# Mutations in a two-helix minibinder against an ABM domain protein

The surface covered by the binder was mostly β-sheet, on an ABM domain-containing protein from Alphaproteobacteria. It offered a patch of hydrophobic and small polar side chains, bordered by charged ones. The target sequence used may represent one domain of the protein.

Target sequence: MFIRRTTYRLTPGTDQAAFERDMRDSIRPHEIEGLISTAHVPNDDGSWTVVALWETKVEAMAAAPRLRAEWDRRAGQLTAPPVVETAGVSFWEGA

Starting minibinder, 64 residues: MKLDLSNFTRDEKIELAVKILRDLAEFNKSPIKEFGGYSKKEMRKISLDAIDQIAASVEKDDQQ

Structure prediction before any mutation:
């Protein structure tokens, strides 16, 4: 199992629920090979993190260009480029 | 906190990680401020640390 975390901050006036719905409708996560589950989790500083659980790192990496394109398309709704962090063990324990 | 996953199958570990993630998202969106004396910030850290440990355990199983 592989984890991708994408931290983002919406511009003032961008509705969080509408942003989540639009991303879900465009990405269609049920159609992405190896995507187990995603959730948007609020952070204390007003940013949000999407936590995505993947069956394998290979599948998560294969989907990365498509997912990056969806974030790039929405750059105008973000205060800065999203920060992507991957937490997965490609051979044992990451650190 | 270190999880003891020794009695979990691979599929049970995945199901547990999904449940923890879902419960975290629901708790953070609710009006509830604390759970068992833990703040939303503390519960977020505990939950994400647990998910990280589960992911490492599943990856270890996959390398056997």
């Amino acid at each position: 199992m592989f984890i991708r975390r994408t931290t983002y901050r919406l511009t003032p006036g961008t509705d969080q629920a509408a942003f989540e719905r639009d991303m879900r409708d465009s990405i269609r996560p049920h159609e992405i090979e190896g995507l187990i589950s995603t959730a948007h989790v609020p952070n204390d500083d007003g940013s949000w993190t999407v936590v995505a659980l993947w069956e394998t790192k290979v599948e998560a990496m294969a989907a990365a260009p498509r997912l990056r394109a969806e974030w790039d398309r929405r750059a105008g709704q973000l205060t800065a480029p999203p920060v992507v962090e991957t937490a997965g063990v490609s051979f044992w324990e990451g650190a | 906190m270190k999880l003891d996953l020794s009695n979990f199958t691979r599929d049970e570990k995945i199901e547990l990680a999904v449940k923890i993630l879902r419960d975290l998202a629901e708790f953070n969106k609710s009006p509830i401020k604390e759970f068992g004396g833990y703040s939303k910030k503390e519960m977020r850290k505990i939950s994400l640390d647990a998910i990280d440990q589960i992911a490492a355990s599943v990856e270890k199983d996959d390398q056997q």

The binder's first helix crossed the target strand running from Ile36 to Pro42, with salt bridges from binder Arg10 to target Glu55 and from binder Lys29 to target Glu20. Its second helix reached from target Asp44, past Arg5 and Ile3, to Met1.

All structures and effects described here were computed with a structural model and, though plausible, have not been verified by experiment. Each mutant was made from and compared with the current lead, meaning the best design up to that point.

## A25T+A55I

Binder Ala25 grazed target Ala39, while binder Ala55 rested against target Ile3. Replacing them with threonine and isoleucine was computed to be highly unfavorable. No reliable binding pose emerged. Both new residues are β-branched, and either may have needed more room than the sheet allowed.

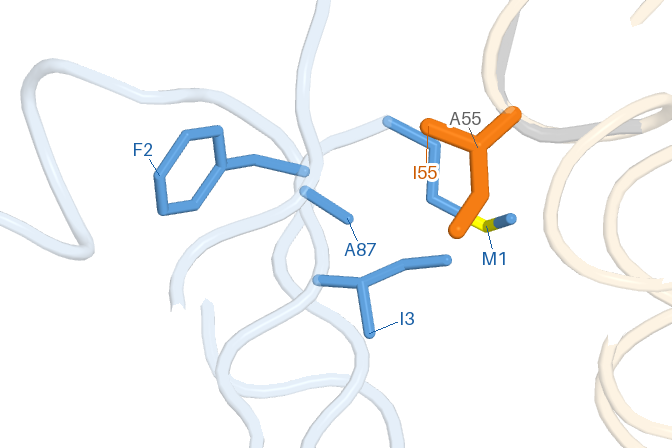
A55I, with the mutant overlaid on the earlier pose, showing the old side chain in gray, the new in orange, and target Met1, Phe2, Ile3 and Ala87 in blue. Each close-up shows one of several predicted models, with close polar atoms joined by dashes; the text goes by what most predictions agree on, which may be fewer bonds.

## L21Q+D52S

Binder Leu21 sat among target Thr38, Ala39, Val51 and Leu53, and binder Asp52 formed a salt bridge with target Arg5. Predicted binding was much weaker with glutamine and serine in their places. The complex could not be modelled with confidence. An amide in a largely nonpolar site, the loss of a charge pair, or both could have been responsible.

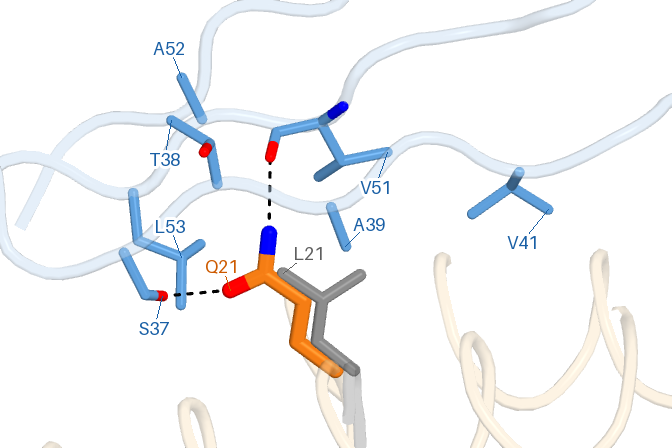
L21Q beside target Ser37, Thr38, Ala39, Val51 and Leu53.

## L21M+N28I

Here binder Leu21 became methionine, and binder Asn28, which lay against target Pro42, became isoleucine. The pair was predicted to be deleterious, and the pose was uncertain. Methionine is hydrophobic but longer and more flexible than leucine, so shape may have mattered, although its effect could not be separated from that of N28I.

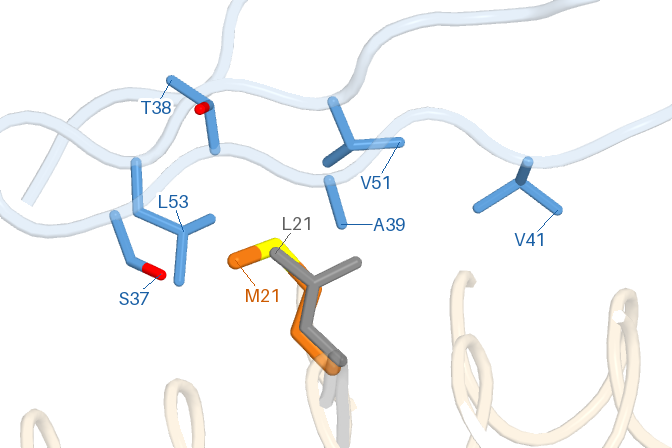
L21M with target Thr38, Ala39, Val41, Val51 and Leu53.

## I54K

Binder Ile54, in the second helix, made only glancing contact with target Met1. Lysine here was predicted to be very damaging, leaving no dependable pose. Such a light contact hardly explained the loss; the isoleucine may also have helped hold the binder's helices together.

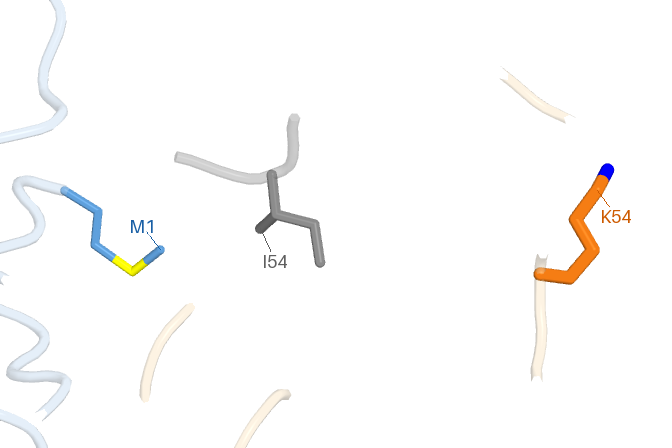
I54K near target Met1, with the mutant superimposed on the earlier pose.

## V18L+Q63L

Leucine replaced both binder Val18, which leaned on target Ser37, and binder Gln63, which had no persistent target contact. The mutant was computed to be strongly unfavorable and could not be placed reliably. Crowding at position 18 seemed the likelier cause, but neither mutation was tested alone.

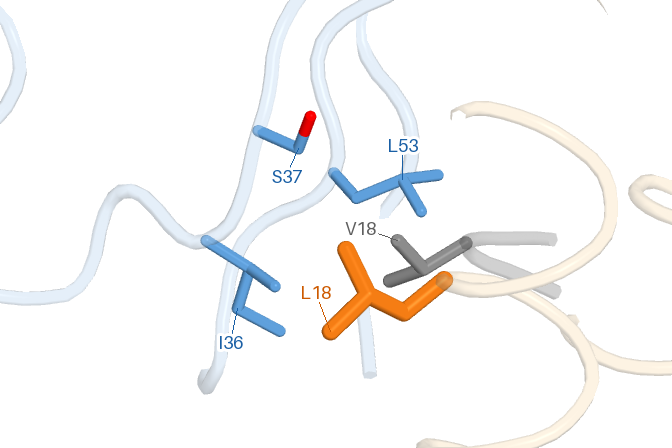
V18L next to target Ile36, Ser37 and Leu53.

## N7K+Y38K

Binder Asn7 and Tyr38, loop residues with no lasting hold on the target, both became lysine. This was predicted to be beneficial, and the mutant became the current lead. Neither lysine engaged the target steadily, although binder Asn28 gained contact with target Val41. Altered loop conformation or added positive charge may have contributed, but the contacts did not settle the matter.

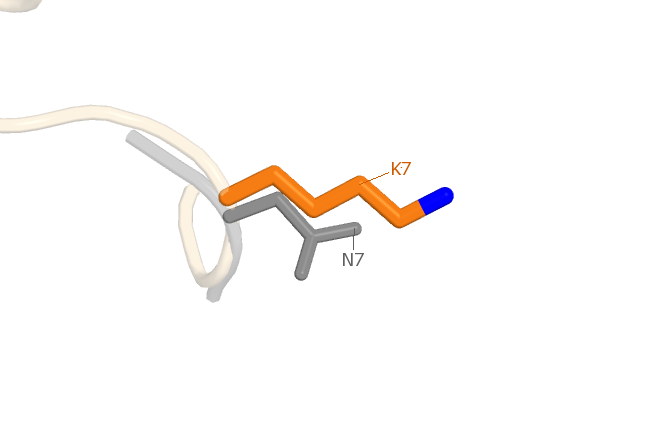
N7K, with no target residue near enough to be drawn.

## A17M+I54T

Binder Ala17 lay against target Met1, which binder Ile54 also brushed. With methionine at 17 and threonine at 54, predicted binding was far weaker. No trustworthy pose was obtained. The methionine may have overfilled its site, while threonine, like lysine before it, reduced the hydrophobicity of position 54.

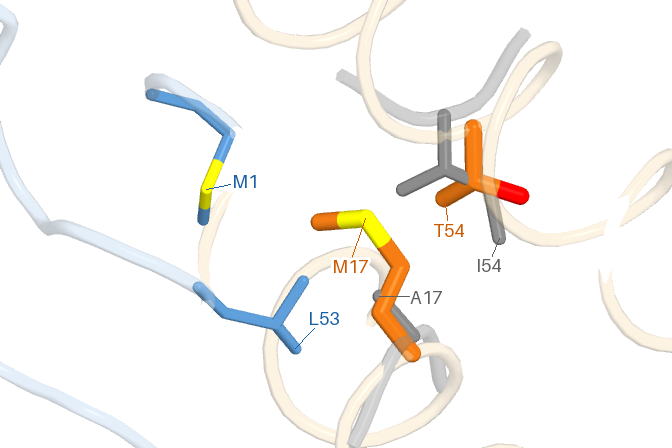
A17M+I54T with target Met1 and Leu53.

## K41H

In the current lead, binder Lys41 only just reached target Asp44. Its mutation to histidine was predicted to be very harmful. His41 pressed against Asp44 and hydrogen-bonded to it, but binder Asn28 lost contact with target Val41, and binder Lys29 with target Trp48. Histidine is mostly uncharged at neutral pH, so the hydrogen bond may have been a poor substitute for electrostatic attraction.

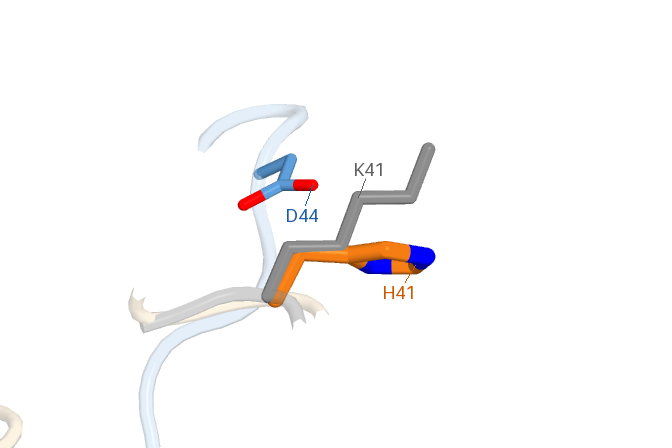
K41H beside target Asp44.

## L24F+R44E

Binder Leu24 rested on target Val41. Binder Arg44 contacted target Val41 and Asn43, hydrogen-bonded to the Pro42 backbone and formed a salt bridge with Asp44. Introducing phenylalanine at 24 and glutamate at 44 was computed to be unfavorable.

Phe24 kept the Val41 contact, and binder Asn28 gained a hydrogen bond to the target Pro42 backbone, but Glu44 merely skimmed target Arg5 and Asn43. Charge reversal near target Asp44 was the more plausible cause, though it was not isolated.

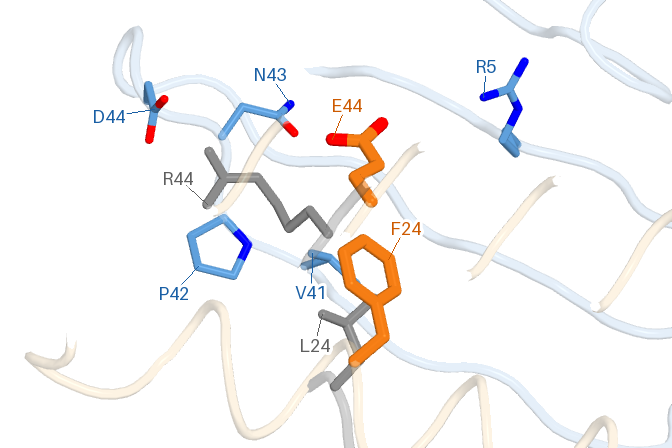
L24F+R44E with target Arg5, Val41, Pro42, Asn43 and Asp44.

## A25V+Q63M

Binder Ala25, lightly touching target Ala39, His40 and Val41, became valine, and binder Gln63, off the interface, became methionine. The combination was predicted to be severely deleterious. Val25 grazed only Ala39. Binder Asn28 parted from target Val41, and binder Lys29 from target Glu20 and Trp48. As with threonine, a branched side chain at 25 may have propped the helix away from the sheet.

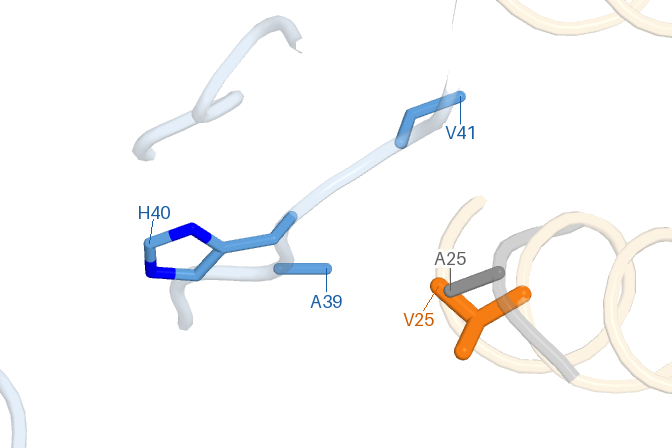
A25V facing target Ala39, His40 and Val41.

## S39T

Binder Ser39 lay in the loop between the helices and had no regular target partner. Threonine was predicted to be advantageous and was carried forward into the current lead. It made no steady contact either, so the interface did not explain the gain; the added methyl group may have restrained the loop.

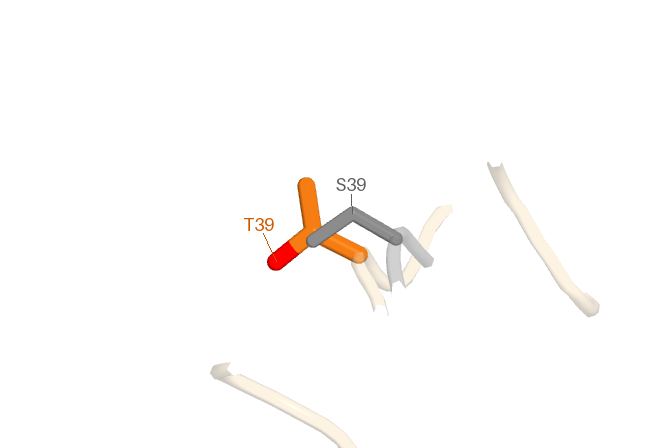
S39T, with no target residue within drawing distance.

## L21Y+I51L

Binder Leu21, nestled against target Ala39, Val51 and Leu53, became tyrosine, while binder Ile51, against target Ile3, became leucine. Predicted binding was much weaker. The binder adopted a different pose in which neither new residue held on to the target. A bulky phenol ring may not have fitted the leucine's site, although this mutant alone could not assign the cause.

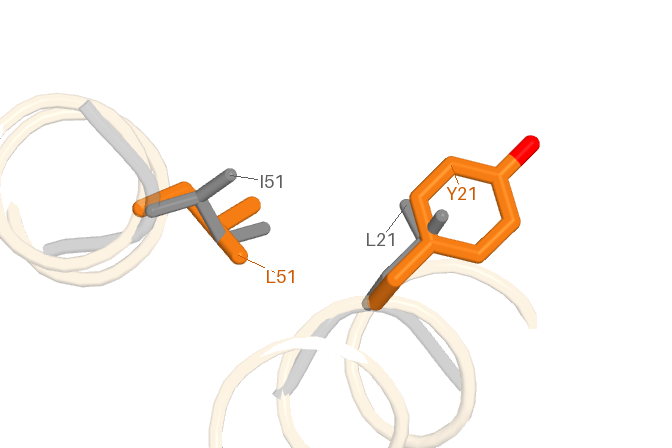
L21Y+I51L, with the old binder overlaid on the new pose and no target residue close enough to show.

## K41V

Valine replaced binder Lys41, still in marginal contact with target Asp44. The mutation was computed to be highly unfavorable. The valine lay against Asp44, binder Leu21 added contacts with target Ser37 and Thr38, and binder Arg44 hydrogen-bonded to target Asn43. However, binder Asn28 lost target Val41, and binder Lys29 lost target Glu20 and Pro42. Histidine and valine had now both made closer contact yet fared worse, suggesting that the lysine's charge mattered more than its packing.

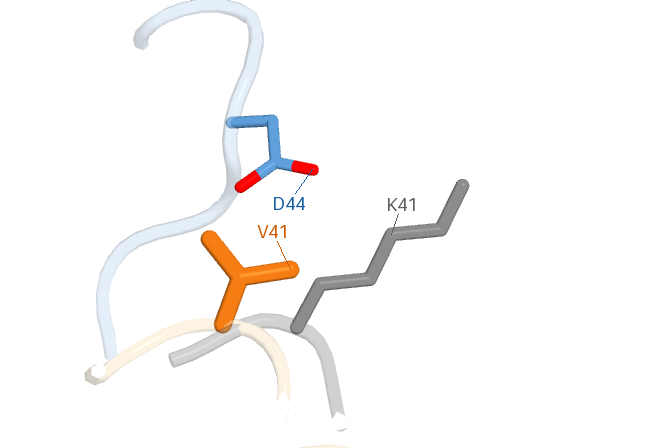
K41V next to target Asp44.

## R22K+E59D

Binder Arg22 brushed target Ser37, and binder Glu59 brushed target Met1. Exchanging them for lysine and aspartate was predicted to be roughly neutral, and the current lead was retained. Lys22 hydrogen-bonded to the backbone of target Thr38, and Asp59 to that of target Met1. Both charges were conserved, and the new bonds may have done little more than replace bonds to water.

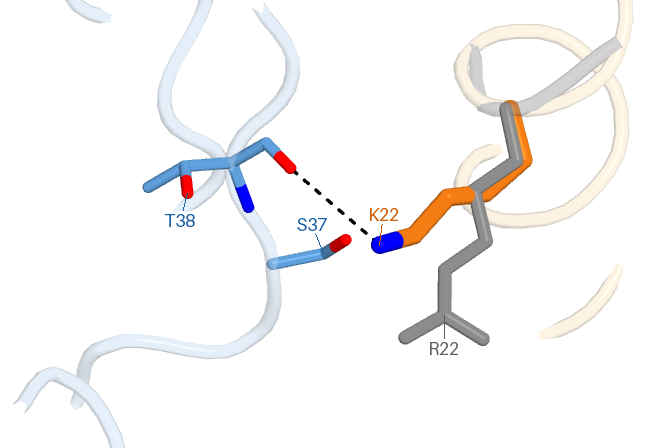
R22K with target Ser37 and Thr38.

## L21M+A55L

Methionine again replaced binder Leu21 over target Ala39, Val51 and Leu53, this time with leucine for binder Ala55, which abutted target Met1 and Ile3. The mutant was predicted to be very damaging, and its pose was unresolved. Both mutants that enlarged Ala55 had fared badly, consistent with a tight site, though each carried a second mutation.

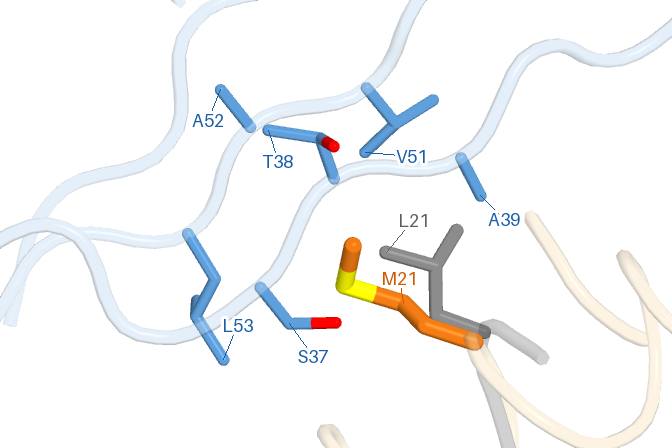
L21M among target Ser37, Thr38, Ala39, Val51 and Leu53.

## K29L

Binder Lys29 paired with target Glu20 and lay along target Pro42 and Trp48. With leucine in its place, predicted binding was far weaker, and no convincing complex was found. Lysine probably suited this site because it combines a long aliphatic stem with a charged tip, whereas leucine offers only nonpolar surface.

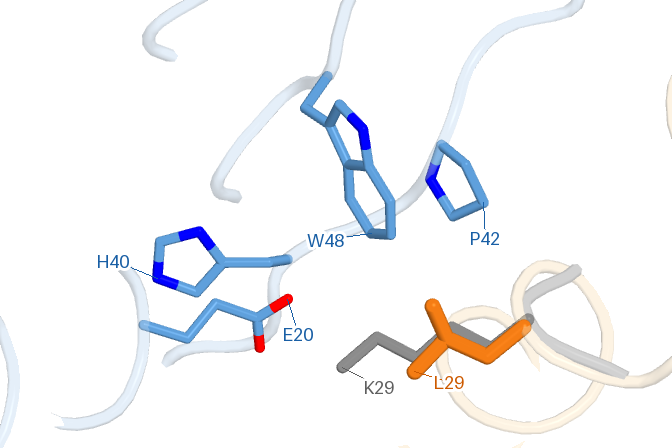
K29L, with the mutant placed on the earlier pose, near target Glu20, His40, Pro42 and Trp48.

## N28W+L48V

Binder Asn28 contacted target Val41 and Pro42, and binder Leu48 contacted target Val51. Enlarging the first to tryptophan while shortening the second to valine was predicted to be very harmful. The binder's placement became uncertain. The indole may have clashed with the strand, or the valine may have left a gap.

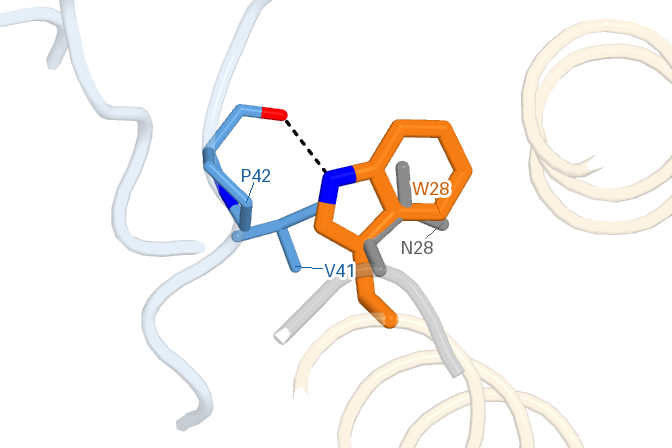
N28W beside target Val41 and Pro42.

## F35L+I51L

Binder Phe35, a loop residue without stable target contact, and binder Ile51, resting on target Ile3, both became leucine. The pair was computed to be favorable and was adopted as the current lead.

Leu35 stayed off the interface, and Leu51 lightly touched target Met1, Ile3 and Val51. Binder Leu21 now also lay against target Thr38, and binder Ile54 against target Met1, suggesting that the helices had settled more snugly. Neither mutation could be credited alone, but the result pointed to tyrosine as the likelier problem in L21Y+I51L.

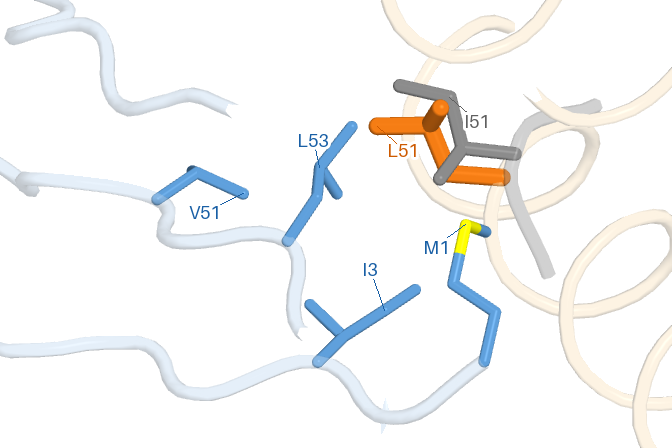
I51L with target Met1, Ile3, Val51 and Leu53.

## E59K

Binder Glu59 made faint contact with target Met1. Reversing its charge was predicted to be strongly deleterious. Lys59 touched Met1 just as faintly, and binder Arg44 gained a hydrogen bond to the target Pro42 backbone, so the contacts did not account for the loss. Repulsion from the target's amino terminus was one possibility, consistent with the tolerance of aspartate in R22K+E59D.

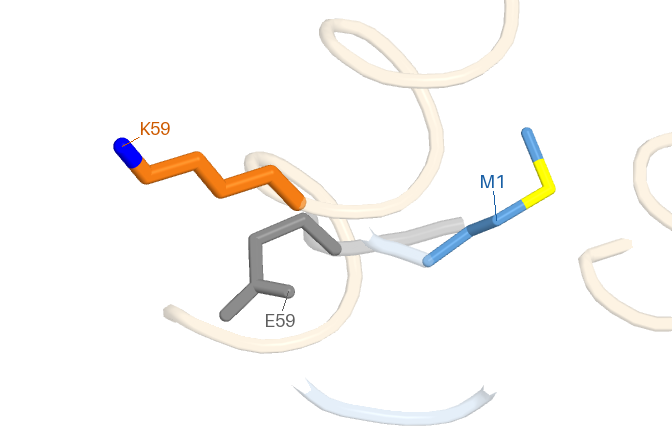
E59K near target Met1.

## The final design: N7K+F35L+Y38K+S39T+I51L

The best design overall was the F35L+I51L mutant, which inherited N7K+Y38K and S39T. Its predicted binding was much stronger than that of the starting design, and its interface was modelled with confidence. Every retained mutation except I51L lay in a loop and made no sustained target contact.

Final sequence: MKLDLSKFTRDEKIELAVKILRDLAEFNKSPIKELGGKTKKEMRKISLDALDQIAASVEKDDQQ

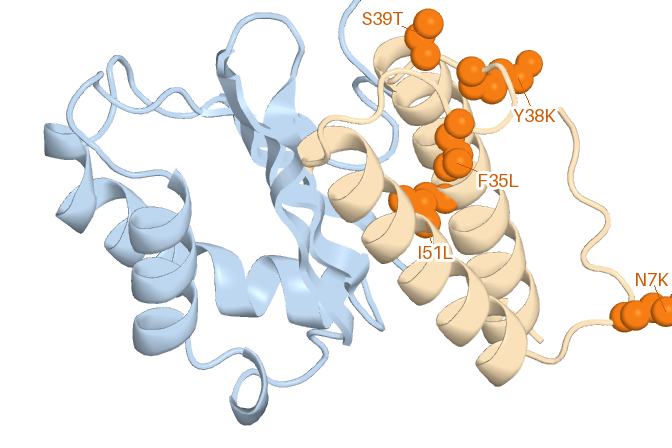
The final complex, with the target in pale blue, the binder in pale orange and side chains that differ from the start as orange spheres.

## What this target wants from a binder

The predictions favored a closely fitted aliphatic center. Binder Leu21 covered target Thr38, Ala39, Val51 and Leu53, flanked by binder Ile14, Val18 and Leu24 on target Ile36, Ser37 and Val41, respectively. Binder Ala17, Ile54, Ala55 and Val58 gathered around target Met1, with Ala55 also meeting Ile3 and leucine accommodated at binder position 51. The compact binder Asn28 fitted against target Val41 and Pro42.

At the rim, they favored complementary charges: binder Arg10 for target Glu55, Lys29 for target Glu20, Lys41 and Arg44 for target Asp44, and Asp52 for target Arg5, together with an acidic residue at binder position 59.

Single mutations argued most clearly against removing the binder's positive charge at 29 or 41 and against placing lysine at 54 or 59. Paired mutations argued, less conclusively, against replacing Leu21, enlarging positions 17, 18, 25, 28 or 55, shortening Leu48, and breaking the salt bridges at 44 or 52. Overall, the predictions favored preserving the size and charge of the contacting side chains and seeking gains in the loops and through subtle repacking.